The starting design is a 66-residue minibinder of four helices, set against a bacterial SMP-30/Gluconolactonase/LRE-like region domain-containing protein.

Starting binder: GFSIYDKLADDDKTVEEIADEALEVMLKYNPYADPEQLKKEALEFFSYAKEKLGDEEFREEIERYN

Target: MAFDMNGNLYITDTAIGGDRLIPRAYQYPGLIRIEHSSIDNISEDGISFTFIPGVPNGIDFWEKEDAMVLVTMGGNDKPGGTAIYKLPIELFPMKTVPAPLFNDVGRADGIAFSPKGTIITSRFSGDLLAIPINGQPRSLILEPFKAPADHRLLTLEDGSSILAVPEQDRTDPKPWNQNVKIIKIPKKF

This is the structural model for those sequences.
């Protein structure tokens, strides 16, 4: 989930299971928006829903672009396949969902943004996909992730960044398999 | 509770019936959406998803979030 600059809350609904915070009536694939005034005492009047075809997953707020960015985990040759959507905040409640910013990105989870505006997403294939503003998507092959989740990016003083990627091996009951990997992202991204 | 993918797998309702039910909820919580465009997109995705429920890789992905 992510917040915009006005404190409104955005939650992707994958439609695989009920949202624990939202009534089960919202079990369709898409994006739930909760107005800031309704967060502490949720009211149906402050809740809106935007249909996003596919399996919506990772979402984050891109402050520089004033937009929500999310990934979908559908197949590669399908309506609502694997994609990245950029959803400008000013368009909510969304009358028409923009075309995906990128298609066929693979099955992705987390979303982060470098200072240069590179989109960085962790994929279930175990790599990072880096998508520069003016360049082509590039796989950064690093240590394989086990069930990567939402990640966070911190930019260092030398212009490079570190990415904290939570991961969980659900096949291993040991608590220490619920780790955070720290990955250095070169400043050219 | 059951997801939209469970409804599609059940065969109790057609894809169009399921899309019409979804559209009613979607328009309640997004009255600004274009109903014709929204129905077209829902039918396309739900038809695709129903076809792909026989695909083991797709089913495994959906089940991981349960």
């Amino acid at each position: 989930m992510a917040f915009d600059m006005n404190g409104n809350l955005y939650i992707t609904d994958t439609a695989i299971g009920g949202d624990r915070l939202i009534p089960r009536a919202y079990q369709y694939p898409g994006l739930i928006r909760i107005e800031h005034s309704s967060i502490d005492n949720i009211s149906e009047d402050g809740i809106s829903f935007t249909f996003i075809p596919g399996v919506p997953n990772g979402i984050d707020f891109w402050e520089k672009e004033d937009a929500m960015v999310l990934v979908t985990m559908g197949g590669n040759d399908k309506p609502g396949g694997t994609a990245i959507y950029k959803l400008p905040i000013e368009l909510f409640p969304m009358k028409t969902v923009p075309a995906p910013l990128f298609n066929d990105v693979g099955r992705a989870d987390g979303i982060a943004f470098s200072p240069k505006g590179t989109i960085i997403t962790s994929r279930f294939s175990g790599d990072l996909l880096a998508i520069p503003i003016n360049g082509q998507p590039r796989s950064l092959i690093l240590e394989p992730f086990k069930a990567p989740a939402d990640h966070r990016l911190l930019t260092l003083e030398d212009g490079s960044s570190i990415l904290a990627v939570p991961e969980q091996d659900r096949t291993d009951p040991k608590p220490w398999n619920q780790n955070v990997k720290i990955i250095k992202i070169p400043k050219k991204f | 509770g059951f997801s939209i993918y469970d409804k599609l797998a059940d065969d109790d309702k057609t894809v169009e019936e399921i899309a019409d039910e979804a559209l009613e909820v979607m328009l309640k919580y997004n009255p600004y959406a274009d109903p014709e465009q929204l129905k077209k997109e829902a039918l396309e995705f739900f038809s695709y998803a129903k076809e792909k429920l026989g695909d083991e890789e797709f089913r495994e992905e959906i089940e991981r979030y349960n």

The binder's first two helices gather around target Y28, its third lies across target F51, and its fourth reaches target I16 and R107. Every structure and outcome here is a computer prediction, and none has been measured. Each mutant is compared with the parent sequence, the best design up to that point.

## Proline in helix 1

Binder I4 rests against target Y28. What does I4P do?

It is predicted to be very harmful, and the binder has no reliable placement. Proline probably cannot reproduce isoleucine's packing, and it also removes a backbone NH.

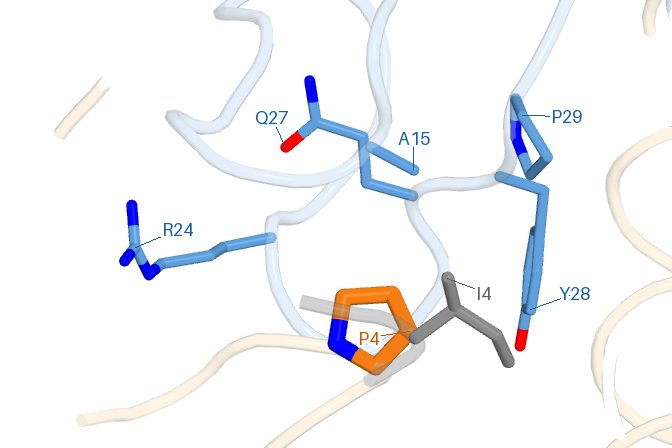
I4P near target Q27, Y28 and P29, with the old side chain gray, the new one orange and target residues blue. The close-ups each come from a single predicted structure, whose polar contacts are dashed; the text counts only contacts that most of the models share.

## Around two target rings

Binder K7 hydrogen-bonds to target Y28, M26 nestles among target Y28, F49 and F51, and E41 leans on that F51. Binder K52 has no lasting partner. How does K7W/M26I/E41A/K52L fare?

The prediction is severe harm, with no dependable binding mode. Branched isoleucine may fit poorly where flexible methionine lies among rings, but any of the four mutations could contribute.

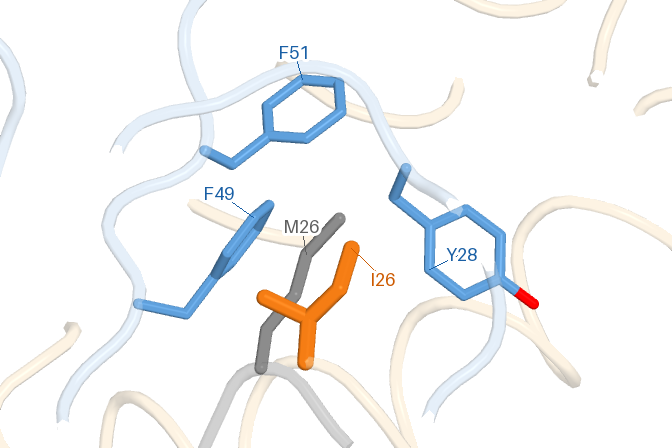
M26I beside target Y28, F49 and F51.

## Aspartate beside a strand

Binder Y29 lies against target Y26, S48 and F49, hydrogen-bonds to target E44, and pairs backbones with F49. What follows from Y29D?

This mutation is predicted to be strongly harmful, leaving the complex uncertain. Aspartate likely forfeits the ring's broad packing while bringing negative charge near target E44.

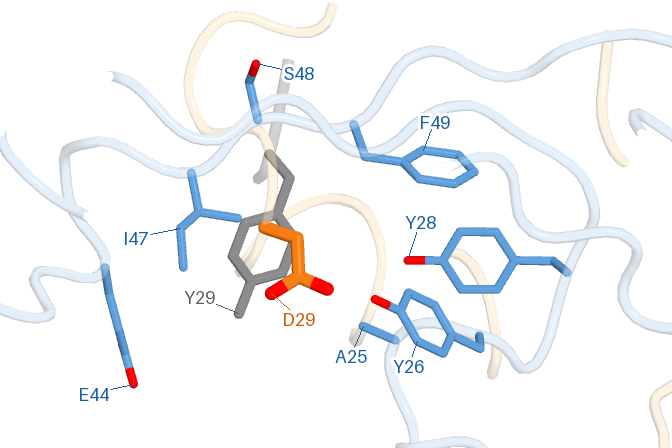
Y29D among target Y26, E44, S48 and F49.

## Tryptophan in helix 3

Binder F46 only grazes target Y28 and F51. What happens when F46W enlarges the ring?

Substantial harm is predicted, and no convincing arrangement emerges. Such light contacts do not explain the result, though tryptophan might crowd the interface or the binder's own core.

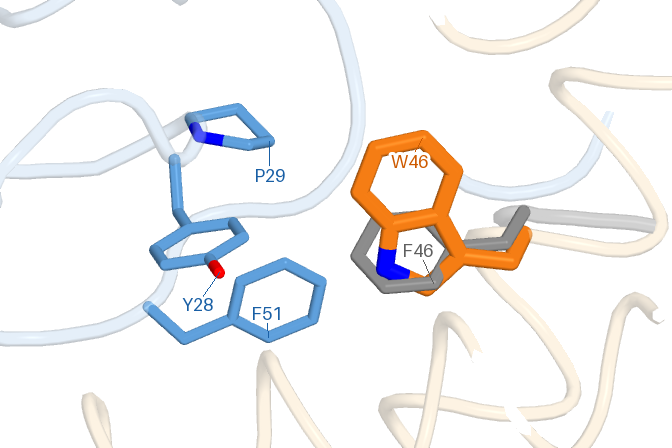
F46W, overlaid on the parent's pose, near target Y28, P29 and F51.

## Across three helices

Binder Y48 meets target K78 and binder I62 meets target I16, while binder E21 and R64 brush target Y28 and R170, respectively. Where does E21L/Y48H/I62V/R64A lead?

The set is predicted to be very harmful, and its position on the target is unresolved. Smaller side chains at 48 and 62 may loosen the packing, although neither is tested alone.

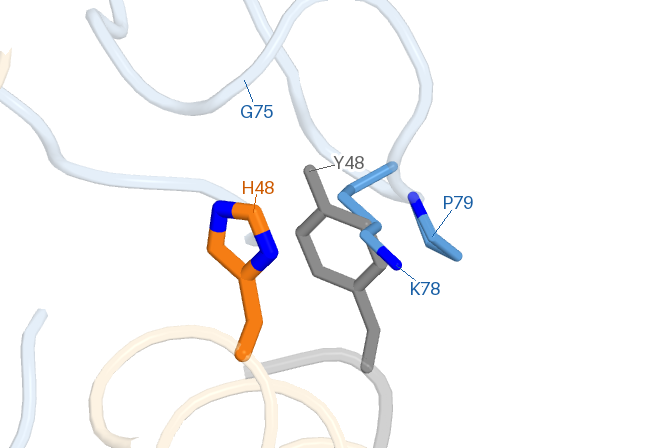
Y48H beside target G75, K78 and P79.

## Helices and loops together

Binder I4 and E41 contact target Y28 and F51, respectively. Binder Y32 covers target P93 and K95, and binder N66 skims target I16 and G17. What comes of I4V/Y32D/E41L/N66S?

It is predicted to be highly harmful, with no trustworthy fit. Aromatic rings stack well on proline, so losing binder Y32 is one plausible cause among several.

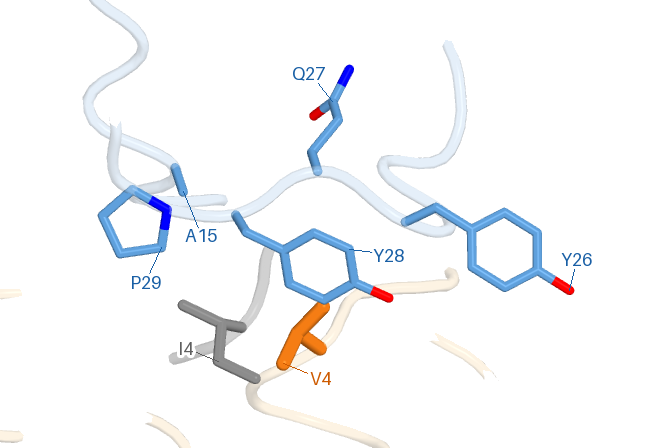
I4V near target Y26, Q27 and Y28.

## Toward the C-terminus

Binder E57 forms a salt bridge with target R107, and binder I62 presses on target I16. Binder F46 lightly touches target Y28 and F51, as N66 does target I16 and G17. How about F46V/E57Q/I62V/N66Y?

Together they are predicted to do great harm, and the binder finds no clear seat. Neutral glutamine cannot keep a salt bridge and the valines may leave gaps, but these effects cannot be separated.

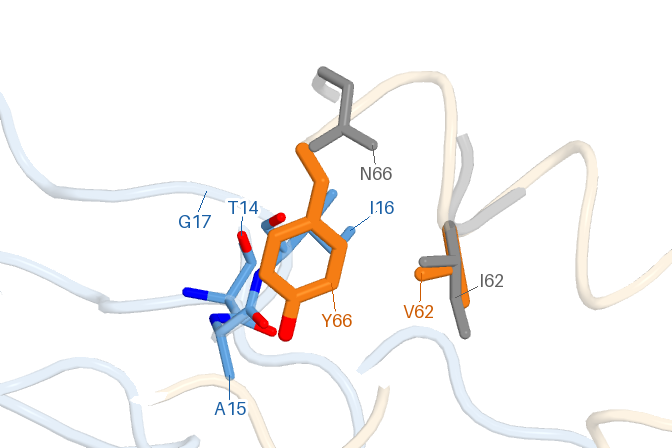
N66Y and I62V, overlaid on the parent's pose, beside target T14, A15, I16 and G17.

## Branched side chains and an arginine

Binder I4 and E41 sit on target Y28 and F51, respectively. Binder A33 just reaches target M94 and K95, and binder N66 target I16 and G17. What is the effect of I4V/A33L/E41V/N66R?

This mutant is predicted to be very harmful, without a credible bound structure. Both mutants containing I4V fare badly, perhaps because valine is too short, but both also make position 41 hydrophobic.

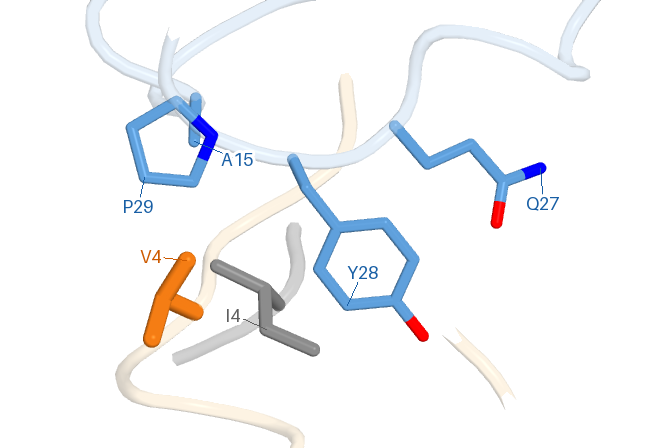
I4V beside target A15, Q27, Y28 and P29.

## A hydroxyl in helix 3

Binder F45 is surrounded by target P29, F51, P53 and G54. What does adding a hydroxyl through F45Y do?

It is predicted to be very helpful, and this mutant replaces the starting design as the parent sequence. Y45 keeps those neighbors, reaches target G80 and hydrogen-bonds to the backbone of target G54. Binder N30 loses its bond to the target F49 backbone. The gain probably comes from adding a polar anchor while preserving the ring's fit.

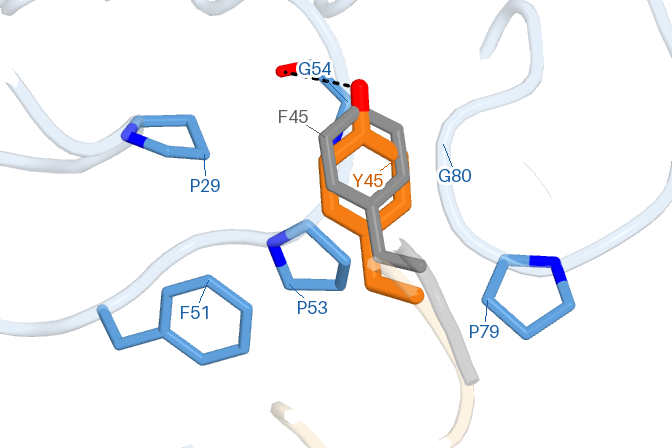
F45Y among target P29, F51, P53, G54 and G80.

## A ring in the loop

Binder N30 hydrogen-bonds to the backbone of target M94. How does N30F turn out?

The swap is predicted to be severely harmful, leaving the binding geometry in doubt. Phenylalanine's side chain cannot make that bond and may be too bulky here.

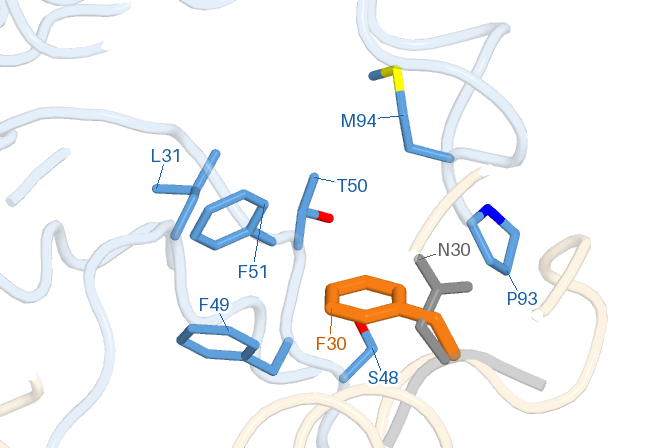
N30F, overlaid on the parent's pose, near target F49, P93 and M94.

## Four aromatic substitutions

Binder K7 now lies against target Y26, binder N30 and Y45 bond to target M94 and G54, respectively, and binder K52 lacks a steady contact. What does K7F/N30W/Y45W/K52H bring?

Major harm is predicted, with no settled placement. N30W may repeat the problem of N30F, and Y45W removes the bonding hydroxyl, so either could be responsible.

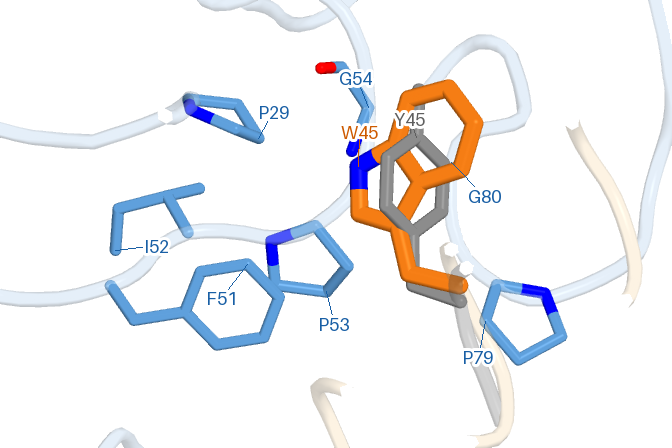
Y45W, overlaid on the parent's pose, among target P29, F51, P53 and G54.

## Serine at the tail

Binder N66 makes only glancing contact with target I16. What about N66S alone?

It is predicted to be harmless, changing little, and is not carried forward. S66 has no persistent partner, while binder K7 gains a hydrogen bond to target Y26. The terminal asparagine apparently contributes little.

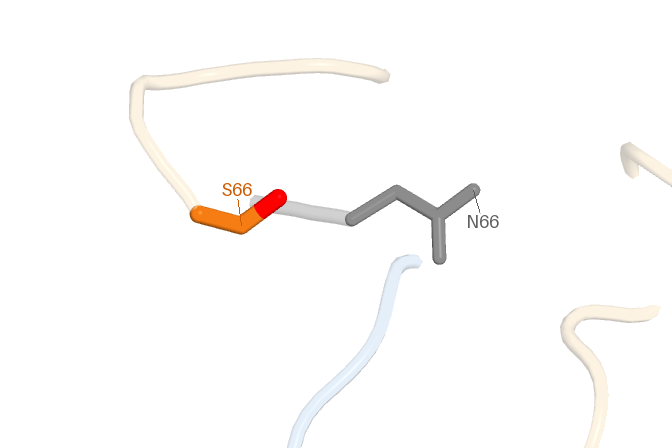
N66S, with the old binder overlaid on the new pose and no target residue close enough to draw.

## Rearranging charges

Binder K28 and E61 form salt bridges with target E44 and R107, respectively. Binder K7 touches target Y26, and binder Y45 sits by target F51 and G54. How does K7Y/K28E/Y45K/E61K perform?

The combination is predicted to be very harmful, and no reliable complex results. Both charge reversals likely turn attraction into repulsion, and Y45K gives up ring and hydroxyl, though each one's share is unknown.

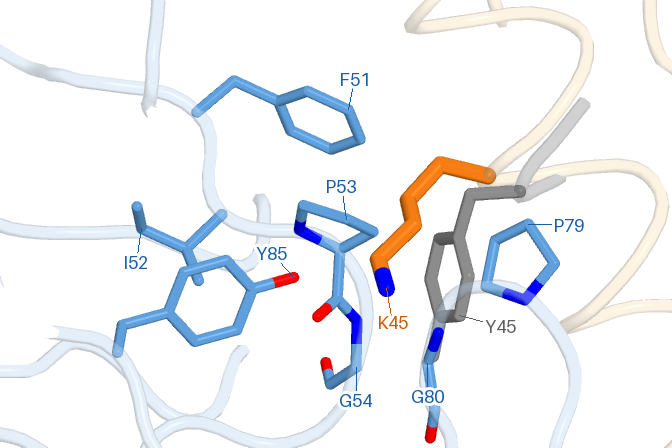
Y45K, overlaid on the parent's pose, near target F51, P53, G54 and G80.

## Neighboring aspartates

Binder Y29 contacts target I22, E44 and the strand from I47 to F49, while binder N30 bonds to target M94. Binder K7 and I62 meet target Y26 and I16, respectively. What happens with K7I/Y29D/N30D/I62V?

These mutations are predicted to be strongly harmful, and the binder's position is unclear. Y29D did comparable harm alone in the starting design, so it may be explanation enough.

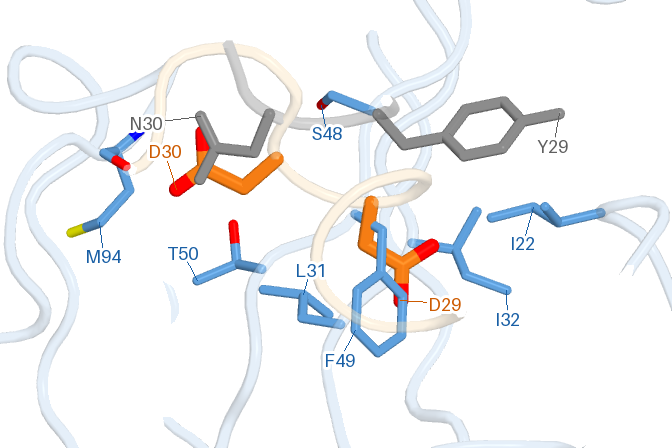
Y29D and N30D, overlaid on the parent's pose, near target I22, S48, F49 and M94.

## Glutamines, valine and arginine

Binder E41 and A42 both lean on target F51, while binder A33 and N66 brush target K95 and I16, respectively. What does A33Q/E41Q/A42V/N66R do?

It is predicted to be helpful, and all four mutations are kept. Q41 and V42 stay on target F51, Q33 lightly touches target F49, F51, M94 and K95, and R66 still only grazes target I16. Binder E44 also gains contact with target P79. Fuller packing around target F51 may explain the gain, but no single mutation can be credited.

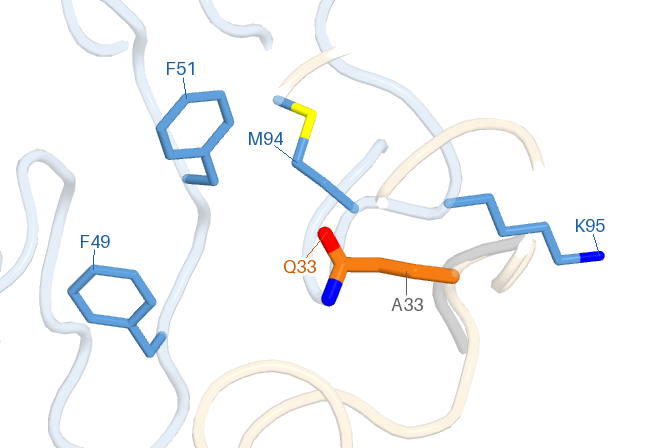
A33Q beside target F49, F51, M94 and K95.

## What the target wants

The best design overall is A33Q/E41Q/A42V/F45Y/N66R, predicted to be far better than the start, with a confidently modelled interface.

Its sequence: GFSIYDKLADDDKTVEEIADEALEVMLKYNPYQDPEQLKKQVLEYFSYAKEKLGDEEFREEIERYR

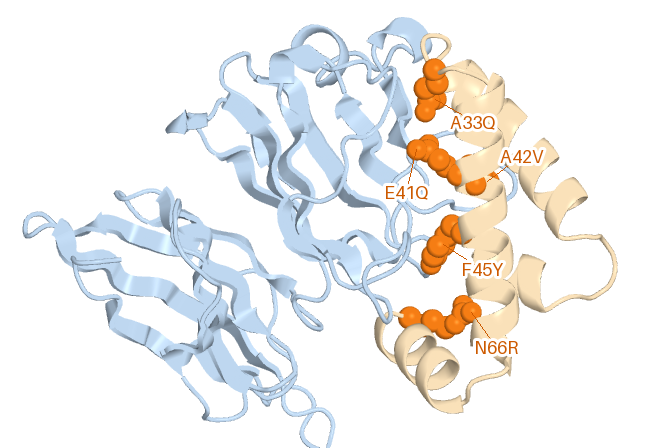
The whole final complex, with the target pale blue, the binder pale orange and side chains that differ from the start as orange spheres.

The predictions favor tyrosine at binder position 45, combining ring packing with a bond to target G54, another tyrosine at 29 along the target strand, and small, polar asparagine at 30. They also favor isoleucine over proline at 4 and phenylalanine over tryptophan at 46, both beside target Y28.

Less directly, they favor hydrophobic cover from binder M26 and V42 on target F51 and from binder I62 and Y65 on target I16, along with positive charge at 28 and negative charge at 61, opposite target E44 and R107. Binder position 66 appears tolerant. The predictions argue against aspartate at 29, bulky rings at 30, and combinations that reverse the salt-bridge charges or remove binder Y45.